The target is a tRNA-splicing endonuclease subunit Sen15 domain-containing protein from Agaricomycetes, or possibly one domain of it. Its site combines an exposed strand edge with a largely hydrophobic surface. The starting design, a 67-residue minibinder, pairs its second strand with that edge and lays two helices against the surface.

Target sequence: MFTPATHPSAEILAPLLSKYPATSSSLFQVYNDVRYAQSWTDVQVVDLGERGAVKGKRSDTDEDEPETSYVVPCRISETISFSWIQEAFSALDGPEAVYLGITADDSSVVYYKLSKGIVKPPL

Starting binder sequence: SRRRFAIYDEAGEGLEAFYERPEEEDPRFRAMSEEDRRRVLELIDRLEREFEEYEERVIRAYRRALQ

A model of the two together, with the target as the first chain:
Amino acid sequence: MFTPATHPSAEILAPLLSKYPATSSSLFQVYNDVRYAQSWTDVQVVDLGERGAVKGKRSDTDEDEPETSYVVPCRISETISFSWIQEAFSALDGPEAVYLGITADDSSVVYYKLSKGIVKPPL
Amino acid sequence: SRRRFAIYDEAGEGLEAFYERPEEEDPRFRAMSEEDRRRVLELIDRLEREFEEYEERVIRAYRRALQ
Repeated sequence: MFTPATHPSAEILAPLLSKYPATSSSLFQVYNDVRYAQSWTDVQVVDLGERGAVKGKRSDTDEDEPETSYVVPCRISETISFSWIQEAFSALDGPEAVYLGITADDSSVVYYKLSKGIVKPPL
Repeated sequence: SRRRFAIYDEAGEGLEAFYERPEEEDPRFRAMSEEDRRRVLELIDRLEREFEEYEERVIRAYRRALQ
């Protein structure tokens, strides 16, 4: 069995895995899926203040300089709230979109995309 | 298929969220067990219910401020 401590990504992830142990499995699964399965470039970790997240550039686009995409990991069993989503957008400095990387116990990951638009409420 | 939610900050600046559920053909979603697929959709349904409730509260507050 391959553990987080022996995986090639362990050095990059170690600070946030130590800091946020409750979400460490989700961060590990999302990072490895993004970095190695999807082959994103410029993959980095981000500290959201209550868990780690991942950012990077998708490799499946025709653009010369694709926009940075963000993934916030969570476990399938977590109770998450709308206020938590608002905090994630704020902590990431208002990205155009955020993916929620929903992880299962068998290491599978699915993504739920939230794209923001800027609309003022009517006066 | 795409749903919108209005998300407003305390200053009244709006942030709309467009959400995209995992598609039935998504290989990652299809690879999950039936139980886990159901749990994913249940998680998403709970979030979307919270989005709708938040949007309703914001719209009521905004209308009150215009009186």

All structures and binding outcomes here are computed, not measured. Each variant makes mutations in the working design, meaning the best binder so far, and is compared with it.

Q: Binder Tyr19, on the second strand, rests against target Tyr112 and Leu114. What does Y19A do to binding?

A: It enhances predicted binding, and the variant becomes the working design. Ala19 still meets target Tyr112, and binder Glu48 now packs against that ring too, although binder Arg46 loses its hydrogen bond to the backbone of target Glu78. Removing a bulky ring may relieve crowding.

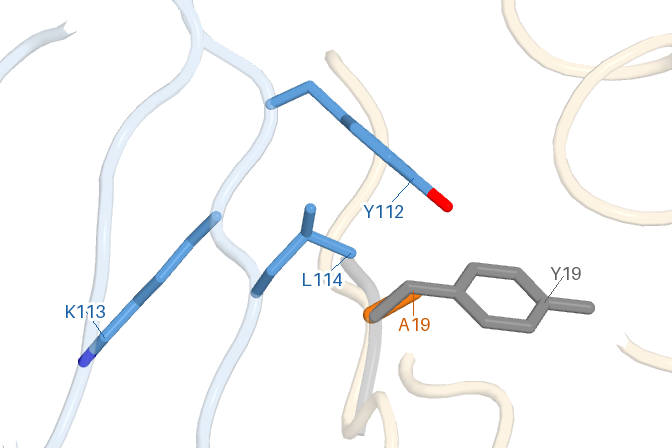
Y19A, with the old side chain in gray, the new one in orange, and target Tyr112, Lys113 and Leu114 in blue. Only one of the repeated predictions is pictured each time, with dashes for its possible hydrogen bonds; some don't hold up in repeat predictions, and the text doesn't count them.

Q: Binder Glu48, on the second helix, hydrogen-bonds to target Tyr112 and lies against it. Does E48K reduce affinity?

A: Yes, predicted affinity decreases, so Glu48 stays. The variant cannot be placed reliably on the target, leaving its contacts unknown. One possible cause is that lysine's side chain cannot accept a hydrogen bond from the tyrosine hydroxyl.

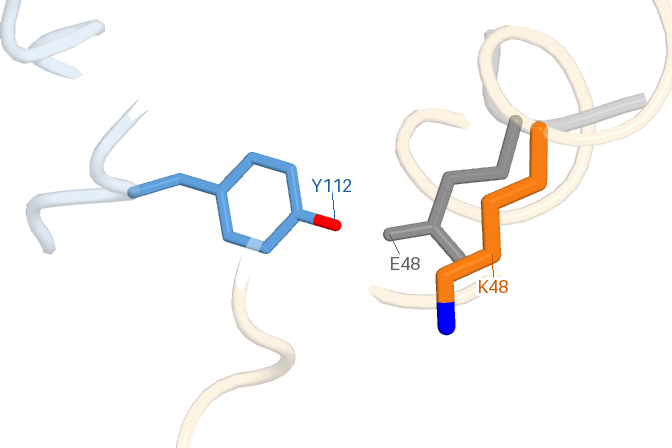
E48K beside target Tyr112.

Q: Binder Ile7, on the first strand, contacts target Phe82, while binder Glu13 has no steady partner. Binder Arg21 grazes target Tyr112, and binder Arg63 grazes target Pro122 and Leu123. Does I7V+E13D+R21K+R63M compromise binding?

A: Yes, modelled binding suffers, and the variant is dropped. Val7 and Met63 have no steady contacts, Asp13 only brushes target Val119, and Lys21 remains marginal. Valine may be too short to reach the phenylalanine, but no mutation is tested alone.

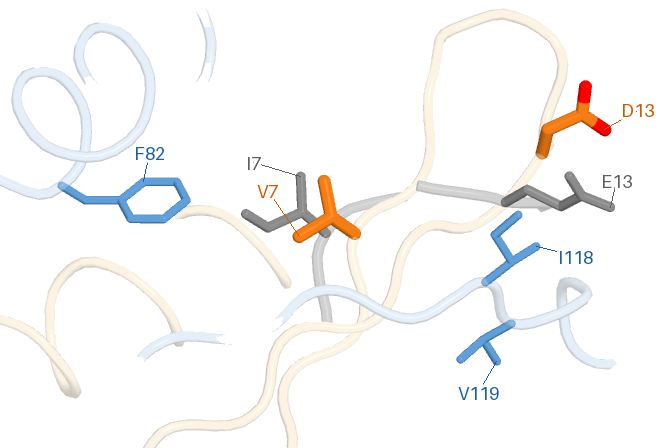
I7V+E13D with target Phe82, Ile118 and Val119.

Q: Binder Ala19 touches target Tyr112, and binder Val40, on the second helix, nestles among target Ile76, Ile102 and Val110. What does A19Y+V40I do to affinity?

A: It lowers predicted affinity sharply, and neither mutation is kept. No dependable bound structure emerges. Tyr19 has already ranked below alanine, but the loss here is larger, suggesting that isoleucine also overfills a snug hydrophobic site.

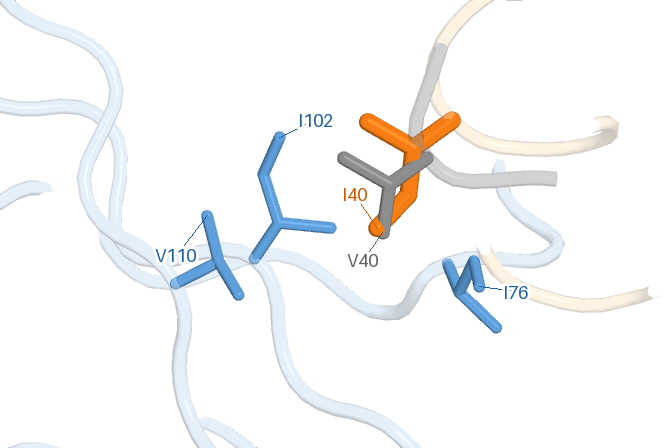
V40I among target Ile76, Ile102 and Val110.

Q: Binder Phe51, on the second helix, lies against target Phe82 and Leu114. Does F51V favour or disfavour binding?

A: It does neither appreciably in the prediction, so Phe51 remains. Val51 keeps only target Phe82, but binder Leu47 gains that ring and binder Tyr54 hydrogen-bonds to target Gln86. These gains may offset the smaller side chain.

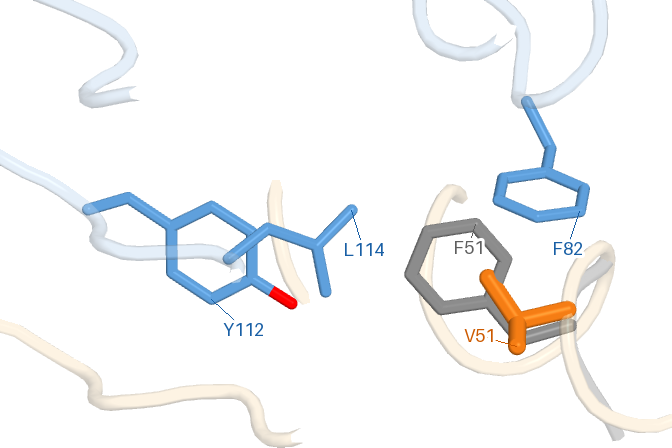
F51V with target Phe82, Tyr112 and Leu114.

Q: Binder Glu48 holds target Tyr112 through packing and a hydrogen bond. How does E48R affect binding?

A: It impairs predicted binding and is set aside. Arg48 finds no steady partner. Binder Ile59 reaches target Pro121, but the backbone hydrogen bonds to target Lys113 and Ser115 disappear. Both positive replacements fare worse, suggesting that glutamate's bond helps seat the binder for strand pairing.

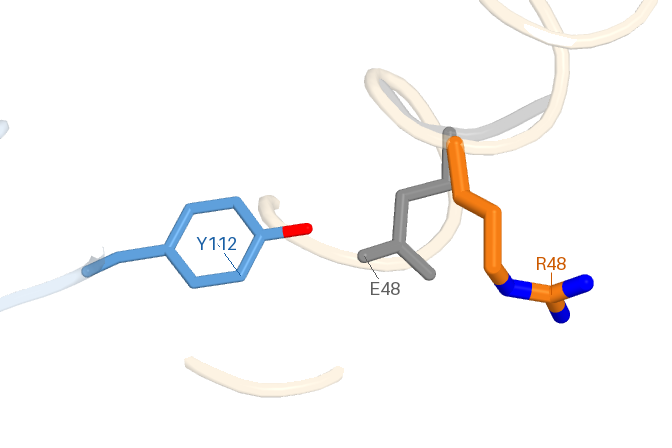
E48R beside target Tyr112.

Q: Binder Arg21, in the loop after the second strand, makes only glancing contact with target Tyr112. Does R21E weaken affinity?

A: Yes, computed affinity falls steeply, and Arg21 is retained. The variant has no trustworthy placement, and so slight an original contact does not explain the loss. Reversing the charge might disturb an already acidic stretch of the binder.

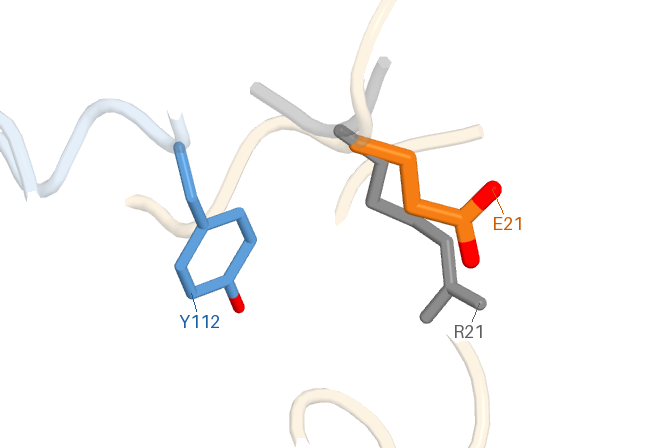
R21E near target Tyr112.

Q: Binder Gly14, on the second strand, skims target Gly117, Ile118 and Val119. Binder Arg28, on the first helix, forms a salt bridge with target Asp33. Does G14N+R28M compromise binding?

A: No, predicted binding roughly matches that of the working design, which stays. Asn14 hydrogen-bonds to the backbone of target Val119 and contacts Lys120, while Met28 lies along target Ser108, Val109 and Val110. The new contacts may compensate for the lost salt bridge.

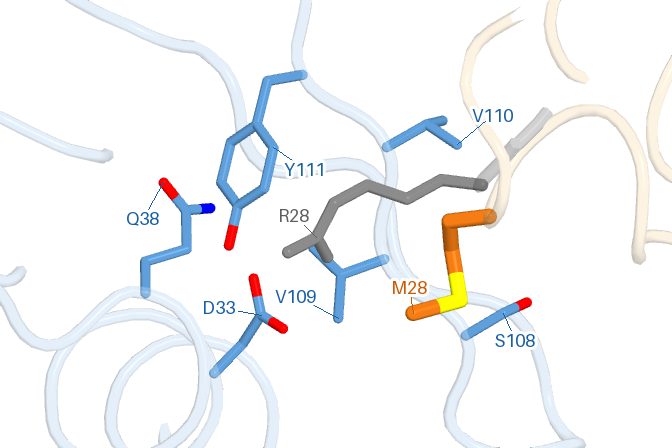
R28M with target Asp33, Gln38 and Ser108 through Tyr111.

Q: Binder Phe18 pairs its backbone with target Ser115, and binder Ile44, on the second helix, contacts target Ile102 and Tyr112. What does F18Y+I44L do to affinity?

A: It raises predicted affinity, and both mutations carry forward. Tyr18 and Leu44 keep the same partners, so the contacts do not explain the gain. Leucine's different branching may fit better, but either mutation could be responsible.

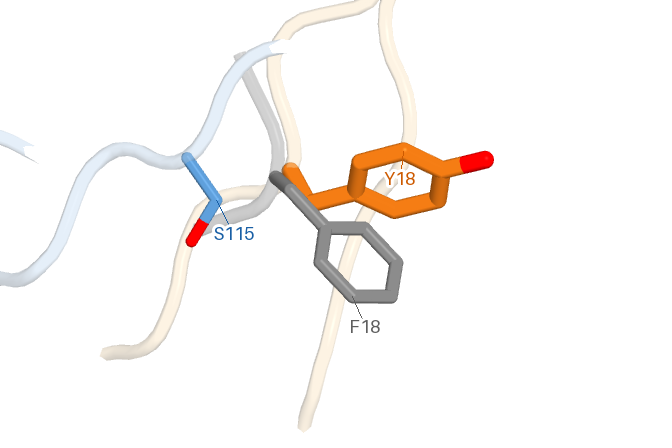
F18Y beside target Ser115.

Q: Binder Gly14 now brushes only target Val119, while binder Tyr18 shares a backbone hydrogen bond with target Ser115. Does G14Y+Y18I favour or disfavour binding?

A: It favours binding in the model, and both mutations join the working design. Tyr14 leans on target Lys120, and Ile18 keeps the backbone bond while adding contact with target Gly117. Binder Leu47 trades target Ile80 for Tyr112. Tyrosine and isoleucine both suit strands, so the pair may steady this one as well as adding packing.

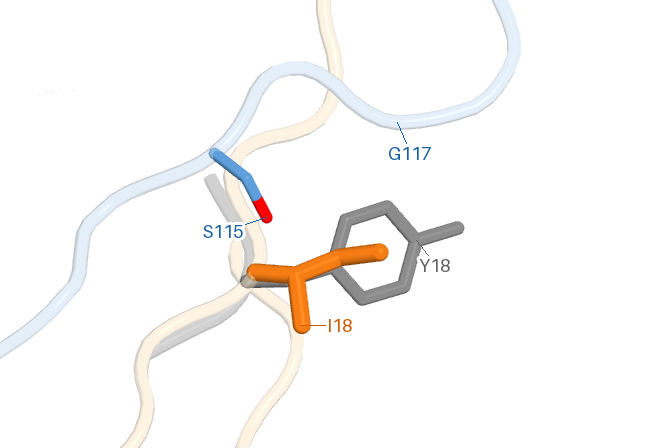
Y18I with target Ser115 and Gly117.

Q: Binder Ala19 and Glu48 engage target Tyr112. Binder Arg39 and Val40 touch target Ile76, with the valine also reaching target Ile102 and Val110. What does A19Y+R39L+V40L+E48M do to binding?

A: It greatly impairs predicted binding, and the working design stands. The bound arrangement is too uncertain to read. Extra bulk at positions 19 and 40 and the removal of glutamate's hydrogen bond are plausible causes, though their shares cannot be separated.

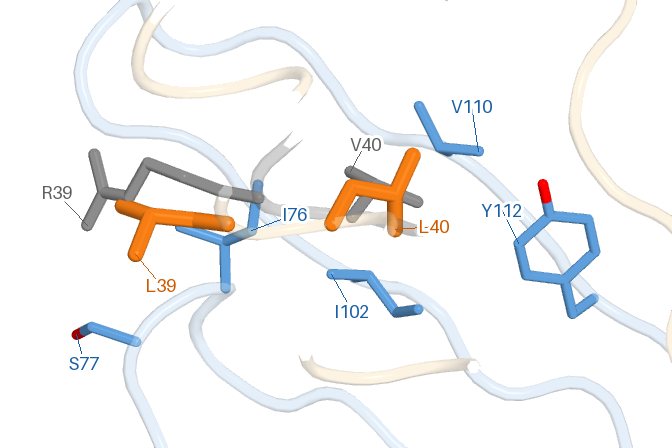
R39L+V40L with target Ile76, Ser77, Ile102, Val110 and Tyr112.

Q: Binder Glu16, on the second strand, touches target Gly117 and pairs with its backbone. Does E16L reduce affinity?

A: No, predicted affinity increases, and Leu16 is adopted. It leaves target Gly117 for Phe82 and Leu114, while binder Ala17 gains a backbone hydrogen bond with target Ser115. Covering those hydrophobic side chains probably outweighs the lost pairing in this setting.

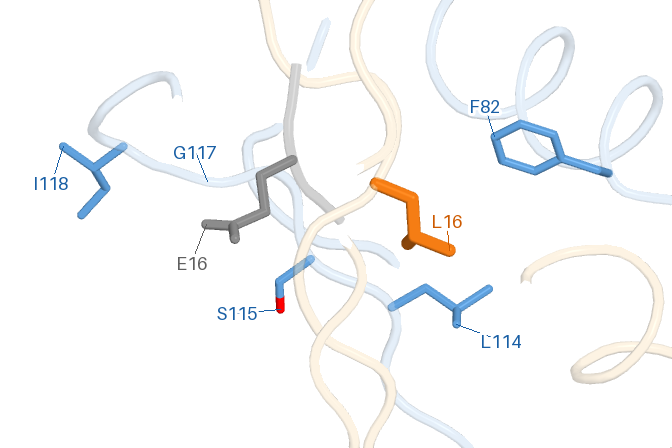
E16L with target Phe82, Leu114, Ser115, Gly117 and Ile118.

Q: Binder Ala17 pairs with target Ser115 and touches Lys116. Binder Leu47, on the second helix, contacts target Ile80, Ser81 and Ile85. Does A17Y+L47I compromise binding?

A: Yes, computed binding is weaker, so both mutations are discarded. Tyr17 touches target Phe82 and Lys116 but loses its backbone bond, and Ile47 contacts target Ile80 and Tyr112. Despite new backbone bonds nearby, binder Ile7 loses target Phe82 and binder Leu16 loses target Leu114. The pair may displace more useful packing than it supplies.

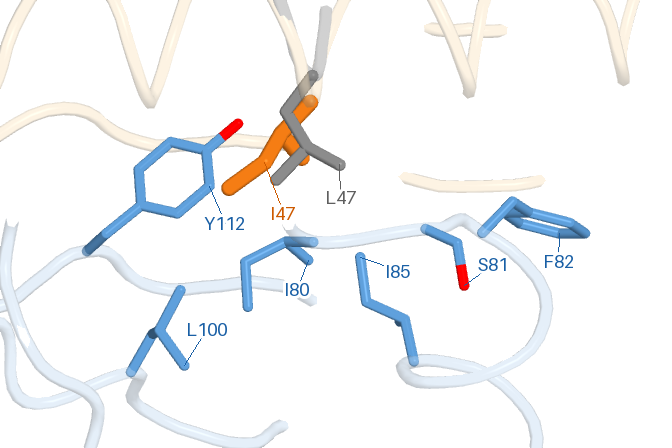
L47I with target Ile80, Ser81, Phe82, Ile85, Leu100 and Tyr112.

Q: Binder Phe51 now sits against target Phe82, Ile85 and Leu114. What does F51M do to affinity?

A: It lowers predicted affinity, and the variant is not kept. Met51 retains target Phe82 and Leu114 but loses Ile85, and binder Leu47 shifts its contacts. Phe51 did not pack against that isoleucine when valine was tolerated, which may explain why removing the ring costs more here.

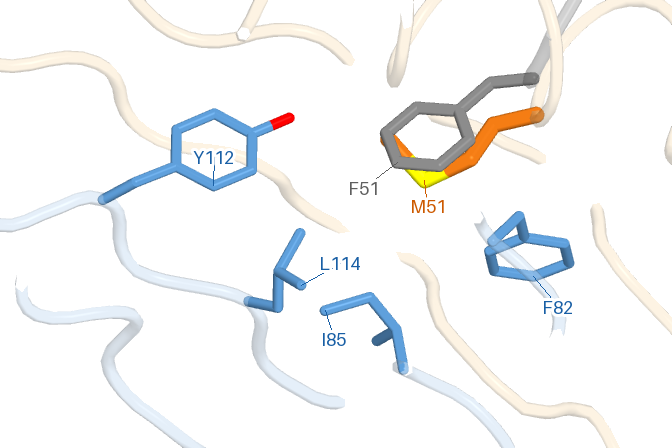
F51M with target Phe82, Ile85, Tyr112 and Leu114.

Q: Binder Leu44 presses against target Tyr112. Does L44A favour or disfavour binding?

A: It strongly disfavours modelled binding, so Leu44 stays. Ala44 still touches the tyrosine, but contacts rearrange elsewhere: binder Leu16 loses target Leu114, and binder Ala17 loses its bond to target Ser115. The larger side chain probably fills space that keeps helix and strand properly seated.

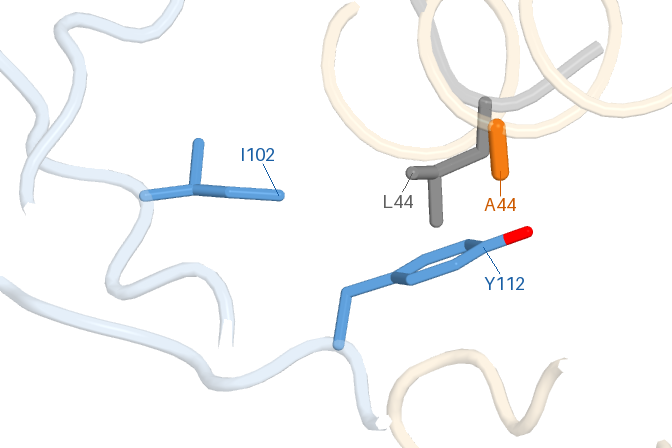
L44A with target Ile102 and Tyr112.

Q: Binder Leu16, Phe51 and Tyr54 all contact target Phe82. The first two also meet target Leu114, and Phe51 reaches target Ile85. Binder Ala17 engages target Ser115 and Lys116. How does L16E+A17M+F51M+Y54S affect binding?

A: It enhances predicted binding, and all four mutations enter the working design. Glu16 pairs with target Gly117 again, while Met17 reaches target Phe89, Leu114 and Ser115. Met51 and Ser54 both touch target Phe82. Binder Tyr8, Asp9 and Glu10 gain, respectively, a hydrogen bond to target Gln86, a salt bridge with target Lys116 and contact with target Ser90.

Glu16 and Met51 each ranked lower in single comparisons, so the gain probably depends on the combination. Met17 may take over the hydrophobic role of Leu16, while a smaller residue at 54 may let the first strand approach.

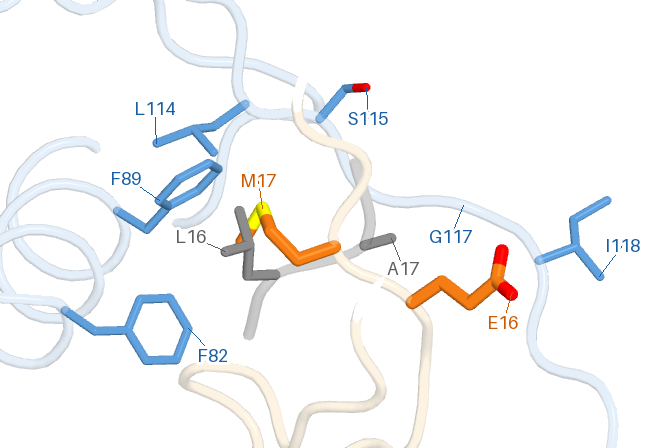
L16E+A17M, with the old binder laid onto the new pose, near target Phe82, Phe89, Leu114, Ser115 and Gly117.

Q: Binder Ile7, Glu16 and Arg21 contact target Phe82, Gly117 and Tyr112, respectively. Binder Glu10, in a loop, touches target Ser90 and Gly94 and forms a salt bridge with target Lys116. Does I7L+E10R+E16Q+R21W reduce affinity?

A: Yes, predicted affinity drops greatly, and the variant is rejected. Leu7 and Arg10 lack steady contacts and Trp21 only grazes the tyrosine, though Gln16 preserves the backbone pairing. Both salt bridges to target Lys116 vanish. Placing arginine near that lysine may contribute, but its effect is not isolated.

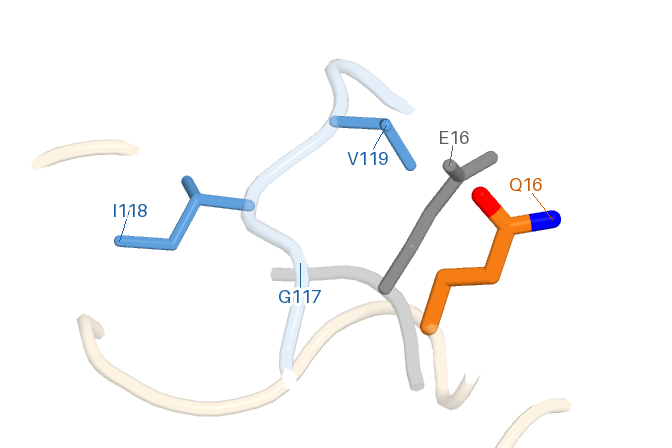
E16Q with target Gly117, Ile118 and Val119.

Q: Binder Ser54, on the second helix, rests against target Phe82. Does S54A compromise binding?

A: Yes, it is predicted to weaken binding, and Ser54 remains. Ala54 keeps the same partner, and binder Glu10 loses contact with target Gly94. The hydroxyl may help position nearby residues, but the contacts offer no clear explanation.

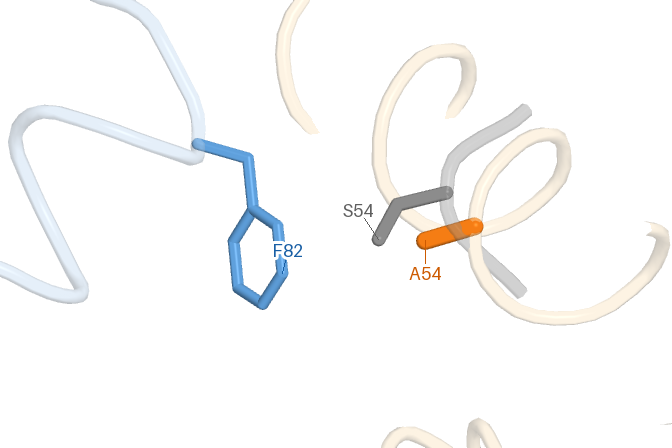
S54A beside target Phe82.

The best design overall is the one produced by L16E+A17M+F51M+Y54S. Relative to the start it carries G14Y+A17M+F18I+Y19A+I44L+F51M+Y54S. Its predicted binding is far better, and its interface is modelled with confidence.

Final binder sequence: SRRRFAIYDEAGEYLEMIAERPEEEDPRFRAMSEEDRRRVLELLDRLEREMEESEERVIRAYRRALQ

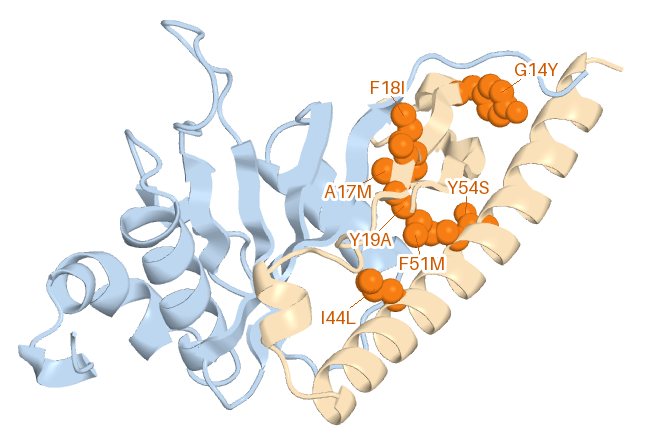
The whole final complex, with the target in pale blue, the binder in pale orange and side chains that differ from the start as orange spheres.

The predictions favour a binder whose backbone at positions 16, 18 and 20 pairs with target Gly117, Ser115 and Lys113. Along that strand they prefer small alanine at 19 and a hydrophobic side chain reaching target Leu114, supplied by Leu16 or, in the best combination, Met17. On the second helix, aliphatic Val40, Leu43, Leu44 and Leu47 cover the surface around target Ile76, Ile80, Ile102 and Tyr112. Binder Ile7, Met51 and Ser54 gather around target Phe82, where the preferred side chains appear to depend on their neighbours.

Among polar residues, the predictions favour binder Glu48 as a hydrogen-bond partner for target Tyr112, and arginine at binder position 21. The best design also sets its acidic Asp9 and Glu10 against target Lys116. The changes to avoid are a positive charge at 48, a negative charge at 21, and alanine at 44 or 54. Extra bulk is disfavoured at 19 and probably at 40, while replacements for Ile7 appear only in combinations with weaker predicted binding.